Editing a minibinder against a clostridial sporulation protein

A methionine on one helix of the target offered its long, flexible side chain to the binder, amid a hydrophobic patch with acidic residues at its rim. The target was the Stage 0 sporulation protein A homolog from Clostridia, possibly a single domain of it, and the binder was a three-helix protein of 64 residues. All structures and outcomes here were computed rather than measured, and real binding may differ.

Target sequence: MGVKKGEVLVVDDQLGVRALLSMALKDRGFSVETATNGQEGVDKIKEINSDLVIMDVKMPVKDGVEALYEMKNLYPNTHIIMMTAYSEGYTVEAIKKGGADKFIIKPFDIEYLMNYVDNVFAQKG

Starting binder: MEEKSYERLLKLYRRVVEELAEEPNKDDLKTYAKEILRRIDSMSRSELRKNLWRVIDRFAPNDQ

A model of the two together, with the target as the first chain:
Amino acid sequence: MGVKKGEVLVVDDQLGVRALLSMALKDRGFSVETATNGQEGVDKIKEINSDLVIMDVKMPVKDGVEALYEMKNLYPNTHIIMMTAYSEGYTVEAIKKGGADKFIIKPFDIEYLMNYVDNVFAQKG
Amino acid sequence: MEEKSYERLLKLYRRVVEELAEEPNKDDLKTYAKEILRRIDSMSRSELRKNLWRVIDRFAPNDQ
């Protein structure tokens, strides 16, 4: 089977998070690209038009909130999941205002997240 | 069901820690990652999650 289930972009400055998510998503049959900061994330989505993005909030160069606003402006229908280590009120407010489709807190249950992603692609048809 | 889920998590977590252990210029973190790998098969599900995230956090760029 050479047909992929969908394309996911993972944006996080932590190698361990990128590796965890990339490996878990590939095990579920997704095609995965990675980026290490918000600007690289924005550049990548312009190149590959990912169906779903999983993106950290705190990153160097361009943080996840800035990148969220740009990505949603460019691709309003792309499903964006935001990750954060903290559920700070003002950060959560900005994530919601930016149009994020889901918000999760690190550390998260990897099986729960993978099941969520499966459901997103099942609904996109 | 629970044993198959645990085995999938263990395999996944082992691969992630192995990837981090290959990271150049972080010899002390490599030693820590290798110690985790030595013990990983005996860890409970809770221990796996805690230790994985500790390794991930120690390899975070802002800890350099």
């Amino acid at each position: 089977m050479g047909v992929k289930k969908g394309e996911v972009l993972v944006v996080d400055d932590q190698l361990g998070v990128r590796a965890l998510l990339s490996m878990a998503l590939k095990d579920r049959g997704f095609s995965v690209e990675t980026a290490t900061n918000g600007q690289e994330g924005v550049d990548k989505i312009k190149e590959i038009n990912s169906d779903l993005v999983i993106m950290d909030v705190k990153m160097p160069v361009k943080d996840g909130v800035e990148a969220l606003y740009e990505m949603k402006n460019l691709y309003p229908n792309t499903h964006i999941i935001m990750m954060t280590a903290y559920s700070e009120g003002y950060t959560v407010e900005a994530i919601k205002k930016g149009g994020a489709d889901k918000f999760i807190i690190k550390p998260f249950d990897i099986e729960y997240l993978m099941n969520y992603v499966d459901n997103v692609f099942a609904q996109k048809g | 069901m629970e044993e198959k889920s645990y085995e999938r998590l263990l395999k996944l977590y082992r691969r992630v820690v192995e990837e981090l252990a290959e990271e150049p210029n972080k010899d002390d973190l490599k030693t820590y990652a290798k110690e985790i790998l030595r013990r990983i098969d005996s860890m409970s599900r809770s221990e796996l999650r805690k230790n994985l995230w500790r390794v991930i956090d120690r390899f975070a760029p802002n800890d350099q």

That methionine, the target's M23, met L12, R15 and E19 on binder helix 1. From binder helix 3, W53 lay against target V17, K106, P107 and F108. Below, residues belong to the binder unless marked as the target's. Each variant was made from the best design so far, called the incumbent.

The first edit, V17I, enlarged a helix 1 residue that had no lasting contact with the target. Set against the starting design, the variant was predicted to be superior, and it became the incumbent. I17 also stayed clear of the target, so contacts did not explain the gain. Isoleucine may have improved the binder's own helix or packing.

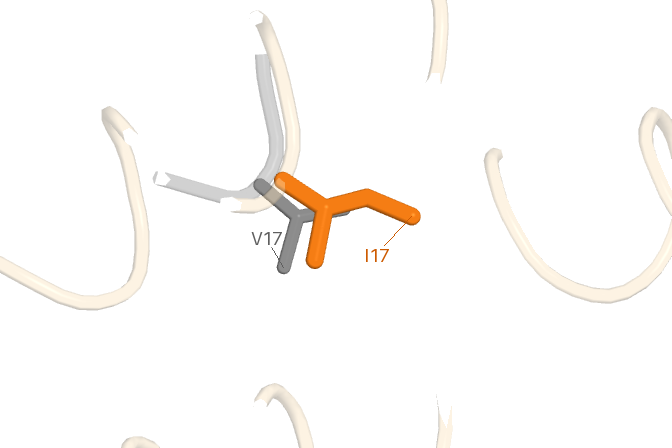
V17I, with no target residue near enough to draw; close-ups show old side chains in gray, new ones in orange and target residues in blue. The close-ups each come from a single predicted structure, whose polar contacts are dashed; some don't hold up in repeat predictions, and the text doesn't count them.

Next came Y13A, R15K and P61A. Y13 had rested on target L20 and I110, R15 had touched target M23 and formed a salt bridge with target D27, and P61 on helix 3 had met target D13 and Q14. It seemed from the model that this variant bound far less strongly than the incumbent. It could not be placed reliably on the target. Losing the aromatic ring or shortening the basic side chain might have mattered, but neither change was isolated.

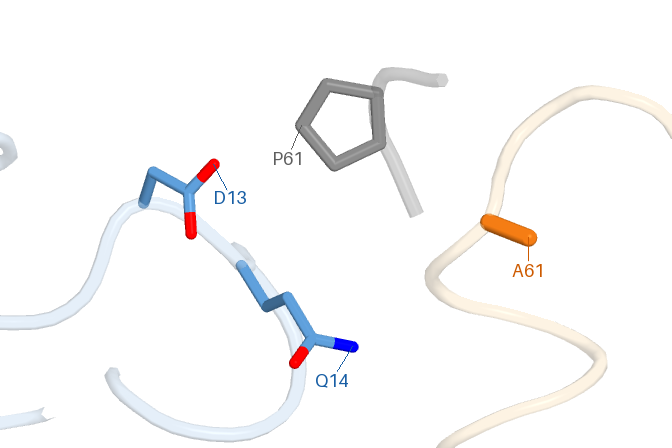
P61A beside target D13 and Q14, with the variant overlaid on the earlier design's pose.

L12A, Y13L and L20Y reshaped the face of helix 1. L12 had nestled among target L20, M23, A24 and I110, Y13 had shared target L20 and I110, and binder L20 had covered target L15 and G16. The result was expected to be a much looser binder than the incumbent. No dependable arrangement emerged. Alanine may have left a hollow, or tyrosine may have crowded the target's helix.

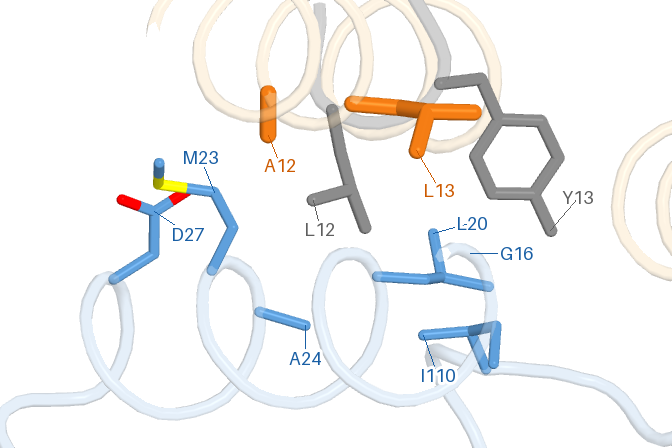
L12A and Y13L with target G16, L20, M23, A24, D27 and I110.

L12Y, W53M and I56Y changed the same central leucine, the tryptophan against target V17 and the K106 to F108 loop, and the isoleucine over target G16. The computed verdict was strongly detrimental. The binding geometry was uncertain. Plausibly, methionine could not replace a broad ring, or the tyrosines were too bulky.

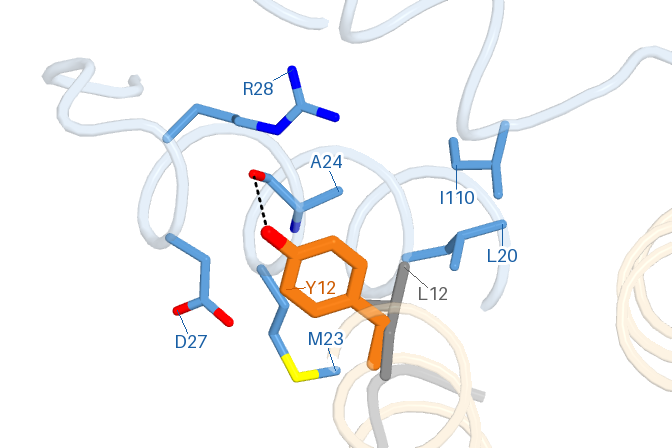
L12Y among target L20, M23, A24, D27, R28 and I110.

Another variant combined L9Y, L12I and I56M. L9 on helix 1 had grazed target I110 and E111, L12 had filled the patch around target M23, and I56 had covered target G16. In the prediction, this set underperformed the incumbent by a wide margin, with no clear placement. Keeping the side chains largely hydrophobic was apparently not enough, which suggested that shape mattered too.

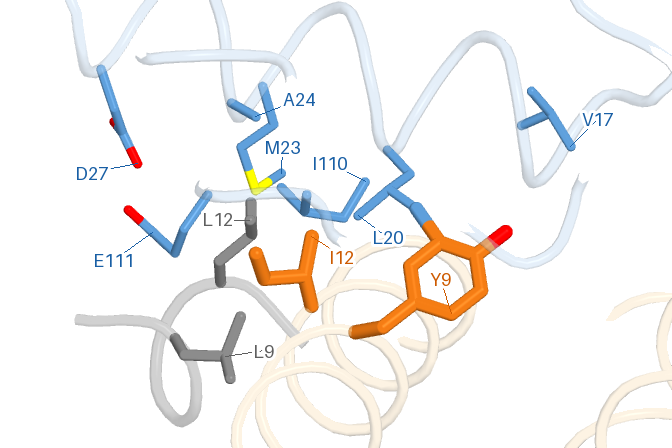
L12I and L9Y with target V17, L20, M23, A24, D27, I110 and E111.

The same positions, starting from the same contacts, then received L9I, L12F and I56V. For this variant, the interface was modelled to bind far worse. I9 touched target E111, V56 met target G16, V17 and L20, and F12 kept the helix contacts but lost target I110. Elsewhere, W53 gained a hydrogen bond to the backbone of target F108, while Y13 left target L20, V16 moved from target A19 to M23, and S5 lost its hydrogen bond to target E111. The new contacts seemingly could not compensate for a disturbed helix 1.

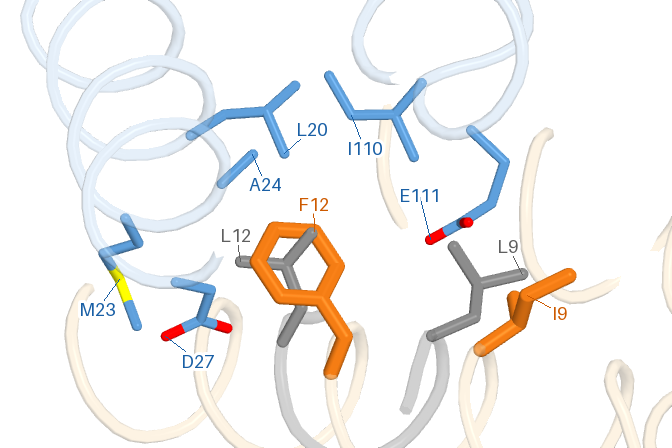
L12F and L9I with target L20, M23, A24, D27, I110 and E111.

R15Q, V16H and D57Q altered the arginine paired with target D27, the valine against target A19 and L20, and a helix 3 aspartate that brushed target Q14. Against the incumbent, predicted binding was far inferior, and the model found no trustworthy fit. Glutamine could not supply a salt bridge, and histidine may have been too large and polar for the valine's place.

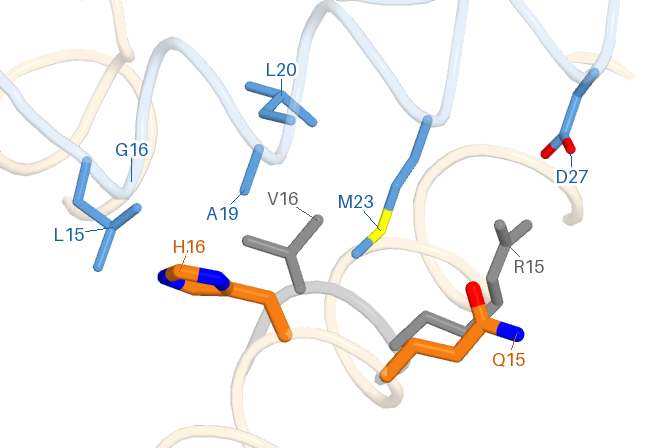
V16H and R15Q overlaid on the earlier design's pose, with target L15, G16, A19, L20, M23 and D27.

D28W replaced a helix 2 aspartate that did not engage the target. The variant appeared in the model to bind less strongly than the incumbent. W28 made no steady contact either. R49 gained a salt bridge to target D109 and F59 reached target L15, while A60 left target Q14. These shifts offered no clear explanation.

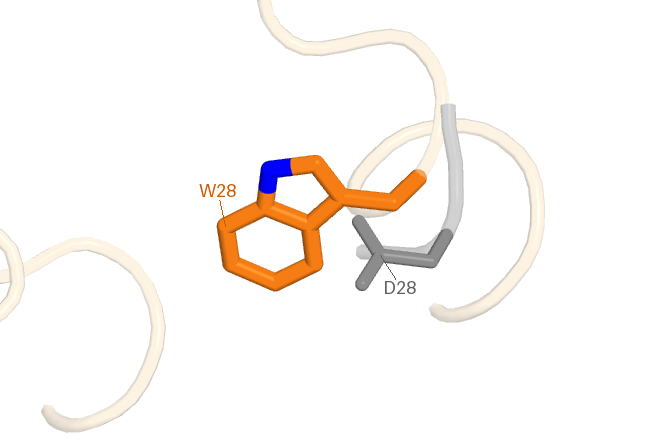
D28W, with no target residue close enough to show.

S5R, L9T and D27Q followed. S5 on helix 1 had hydrogen-bonded to target E111, L9 had skimmed target I110 and E111, and the binder's D27 on helix 2 had no target partner. This binder was predicted to be far looser than the incumbent. Its position on the target was unresolved, leaving the cause open.

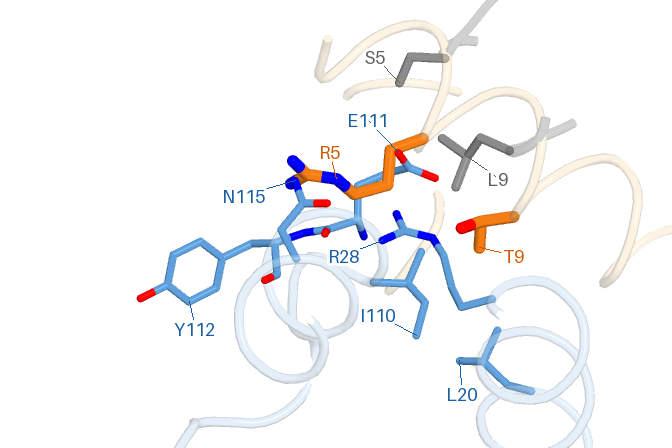
S5R and L9T overlaid on the earlier design's pose, with target L20, R28, I110, E111, Y112 and N115.

E19M, D57H and P61L changed the glutamate against target M23, the aspartate near target Q14, and the proline against target D13 and Q14. The computed verdict was inconsequential, and the incumbent stayed. M19 spread across target L15, A19 and M23, whereas H57 and L61 lost touch with the target. Gains and losses may have cancelled, or these edge contacts may have counted for little.

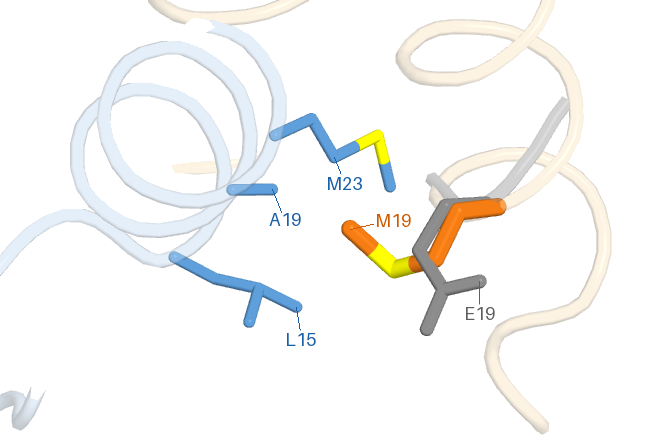
E19M with target L15, A19 and M23.

L12F was then made alone, at the leucine surrounded by target L20, M23, A24 and I110. It greatly underperformed the incumbent in predicted binding. F12 touched the same residues, and V16 gained target M23, but Y13 lost target L20, V16 lost target A19 and E19 lost target M23. The larger ring probably unseated its neighbours. This edit alone could therefore have accounted for the earlier loss with L9I and I56V.

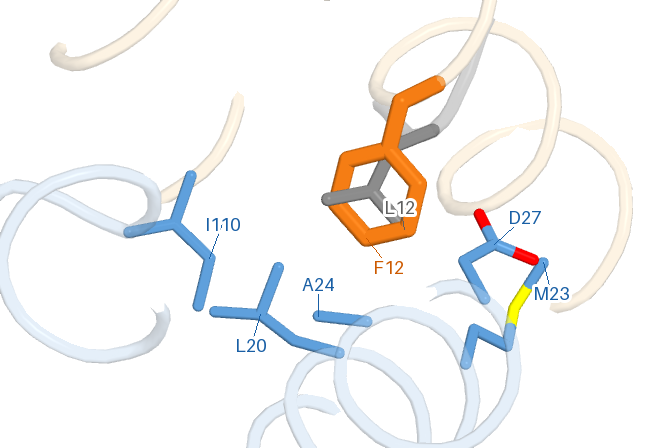
L12F among target L20, M23, A24, D27 and I110.

S5P, L9K and R49Q replaced the serine bonded to target E111, the leucine grazing target I110 and E111, and a helix 3 arginine lying on target F108. The modelled interface bound about as before, and the edits were not kept. P5 lost contact, K9 paired with target D109 while leaning on target I110, and Q49 hydrogen-bonded to the backbone of target F108. This rim seemed to accept alternative polar partners.

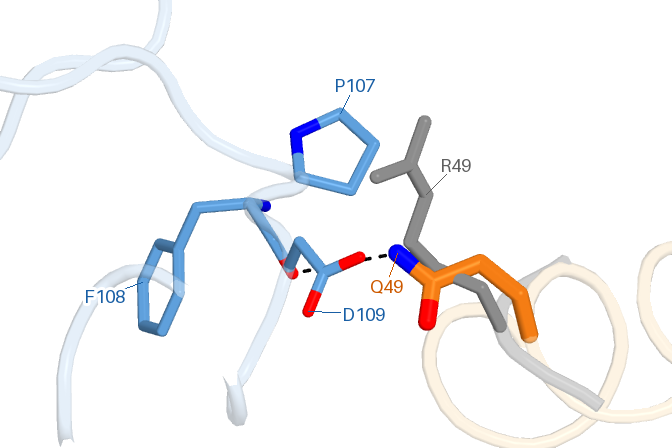
R49Q with target P107, F108 and D109.

Y13S, L20G and E23Y ran along helix 1, where Y13 had covered target L20 and I110, binder L20 had met target L15 and G16, and E23 had touched target L15. Compared with the incumbent, computed binding was greatly inferior. No convincing complex formed in the model. Serine and glycine likely removed needed hydrophobic surface, and glycine may also have loosened the helix.

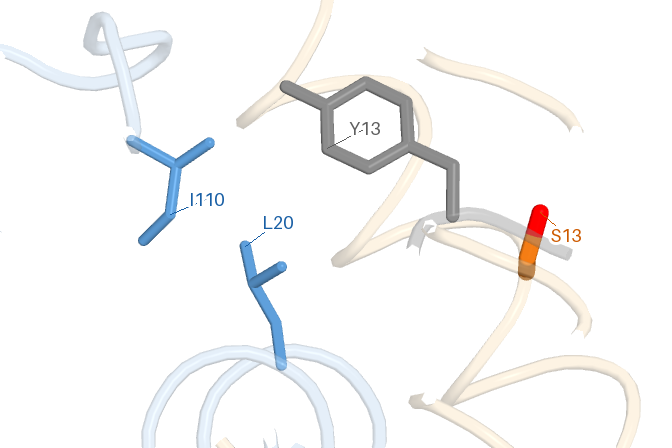
Y13S overlaid on the earlier design's pose, with target L20 and I110.

R8M, L12M and V16K came together. R8, paired with target E111 at the start, had no steady partner in the incumbent. L12 sat in the central patch, and V16 lay on target A19 and L20. The model suggested much weaker binding and gave no reliable orientation. A lysine charge pressed against nonpolar surface was one plausible cause, and the loss of leucine's shape was another.

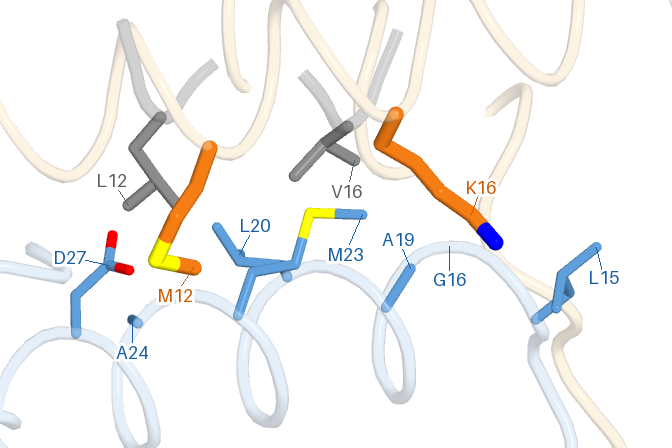
L12M and V16K with target L15, G16, A19, L20, M23, A24 and D27.

E19H, P24T and P61E changed the glutamate on target M23, a loop proline with no target partner, and the proline on target D13 and Q14. The resulting binder was predicted to be tighter, and it became the incumbent. H19 still lay on target M23, while T24 and E61 made no lasting contact. The contacts did not account for the gain, though replacing prolines might have relaxed the backbone. Since P61 appeared dispensable, Y13A or R15K became the likelier cause of the second variant's loss.

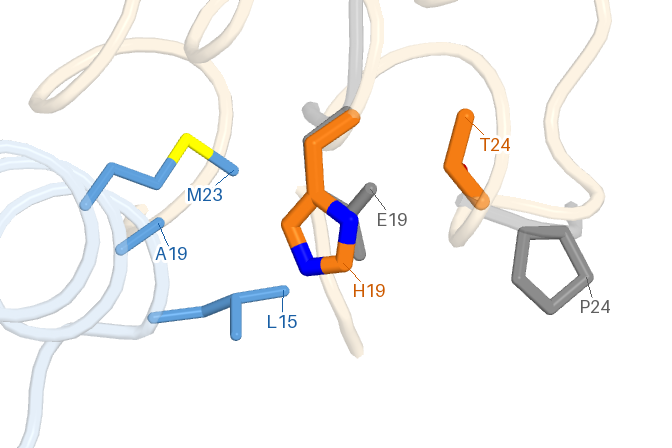
E19H and P24T with target L15, A19 and M23.

M1S, E3A and D41G lay at the amino terminus, on helix 1 and on helix 2, all without steady target contacts. The predicted verdict was beneficial, and all were carried forward. The new residues also stayed off the target, and R49 lost a contact with target D109. Any benefit was presumably indirect, perhaps through the binder's fold or its reduced negative charge.

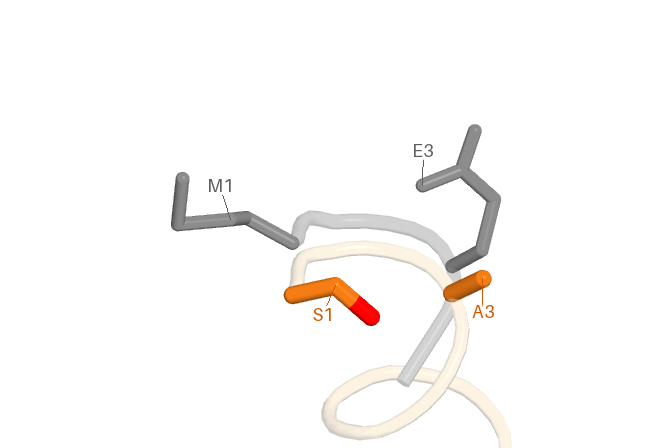
E3A and M1S, with no target residue near enough to draw.

In the variant with E18R, D27Q and D57N, binder E18 on helix 1 and D27 on helix 2 had lacked target partners, while D57 had brushed target Q14. The set roughly matched the incumbent in the prediction and was not kept. N57 brushed the same glutamine and the others remained free, consistent with little change at the interface.

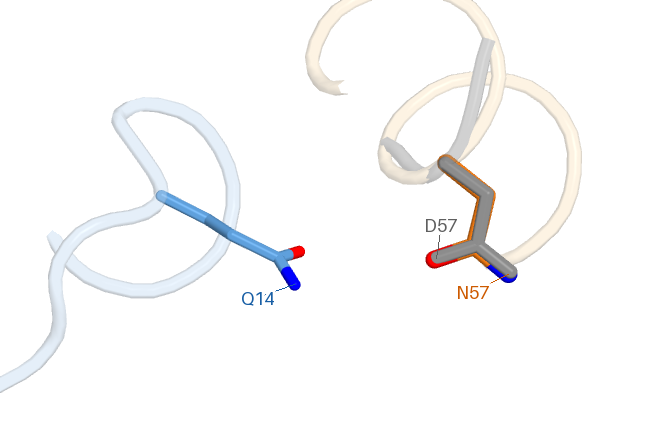
D57N beside target Q14.

S5R, S42K and D57N altered a serine now only skimming target E111, a helix 2 serine off the interface, and the aspartate near target Q14. The interface was expected to bind much the same, so the incumbent remained. R5 and N57 kept those faint contacts and K42 made none. Placing arginine near a glutamate had not produced a salt bridge.

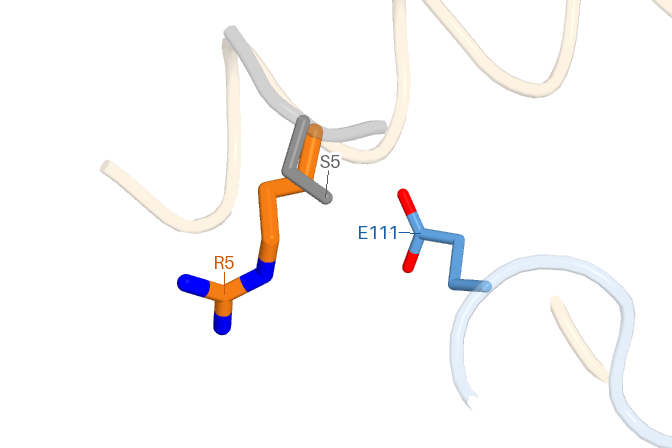
S5R beside target E111.

S5R and D57N, at the same light contacts with target E111 and Q14, were also combined with N51T, at a helix 3 position with no target partner. Set against the incumbent, predicted binding was essentially indistinguishable, and the edits were dropped. T51 stayed free and the light contacts persisted. S5R and D27Q had now each been tolerated, so their earlier loss alongside L9T may have reflected the threonine, the combination or the older background.

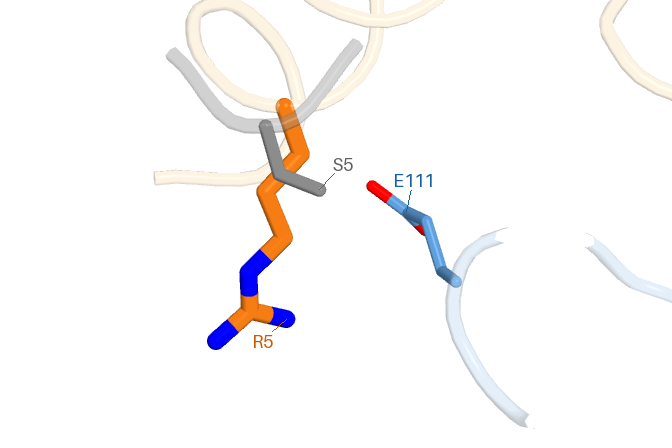
S5R with target E111.

The best design overall carried M1S, E3A, V17I, E19H, P24T, D41G and P61E. It was predicted to bind far better than the start, with a confidently modelled interface.

Final binder: SEAKSYERLLKLYRRVIEHLAEETNKDDLKTYAKEILRRIGSMSRSELRKNLWRVIDRFAENDQ

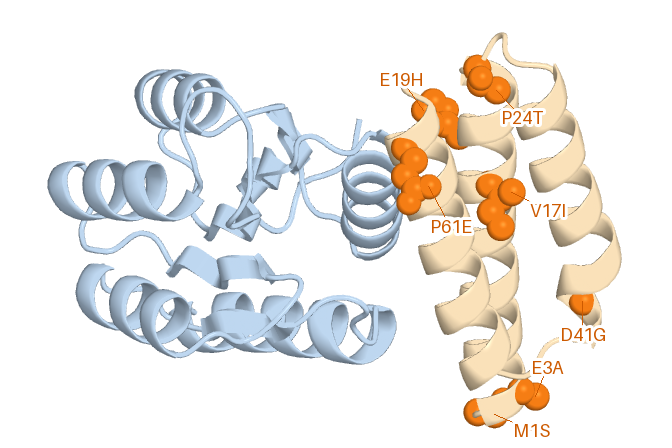
The final complex, with the target pale blue, the binder pale orange and side chains that differ from the start as orange spheres.

For this target, the predictions favored a closely fitted hydrophobic face on helix 1: leucine at position 12 among target L20, M23, A24 and I110, tyrosine at 13, a compact valine at 16 and leucine at 20, with arginine at 15 reaching target D27. On helix 3, the favored designs kept L52 on target L20, the broad ring of W53 against target V17 and the K106 to F108 loop, and I56 over target G16. Of these positions, only 12 was edited alone, and 52 was never edited, so the other preferences were less certain.

The predictions argued against phenylalanine at 12, and against combinations that shrank, enlarged or charged the central face. They allowed more freedom at rim positions such as 5, 19, 57 and 61. Every predicted gain left the central residues intact and came from edits at the edge of the interface or away from it.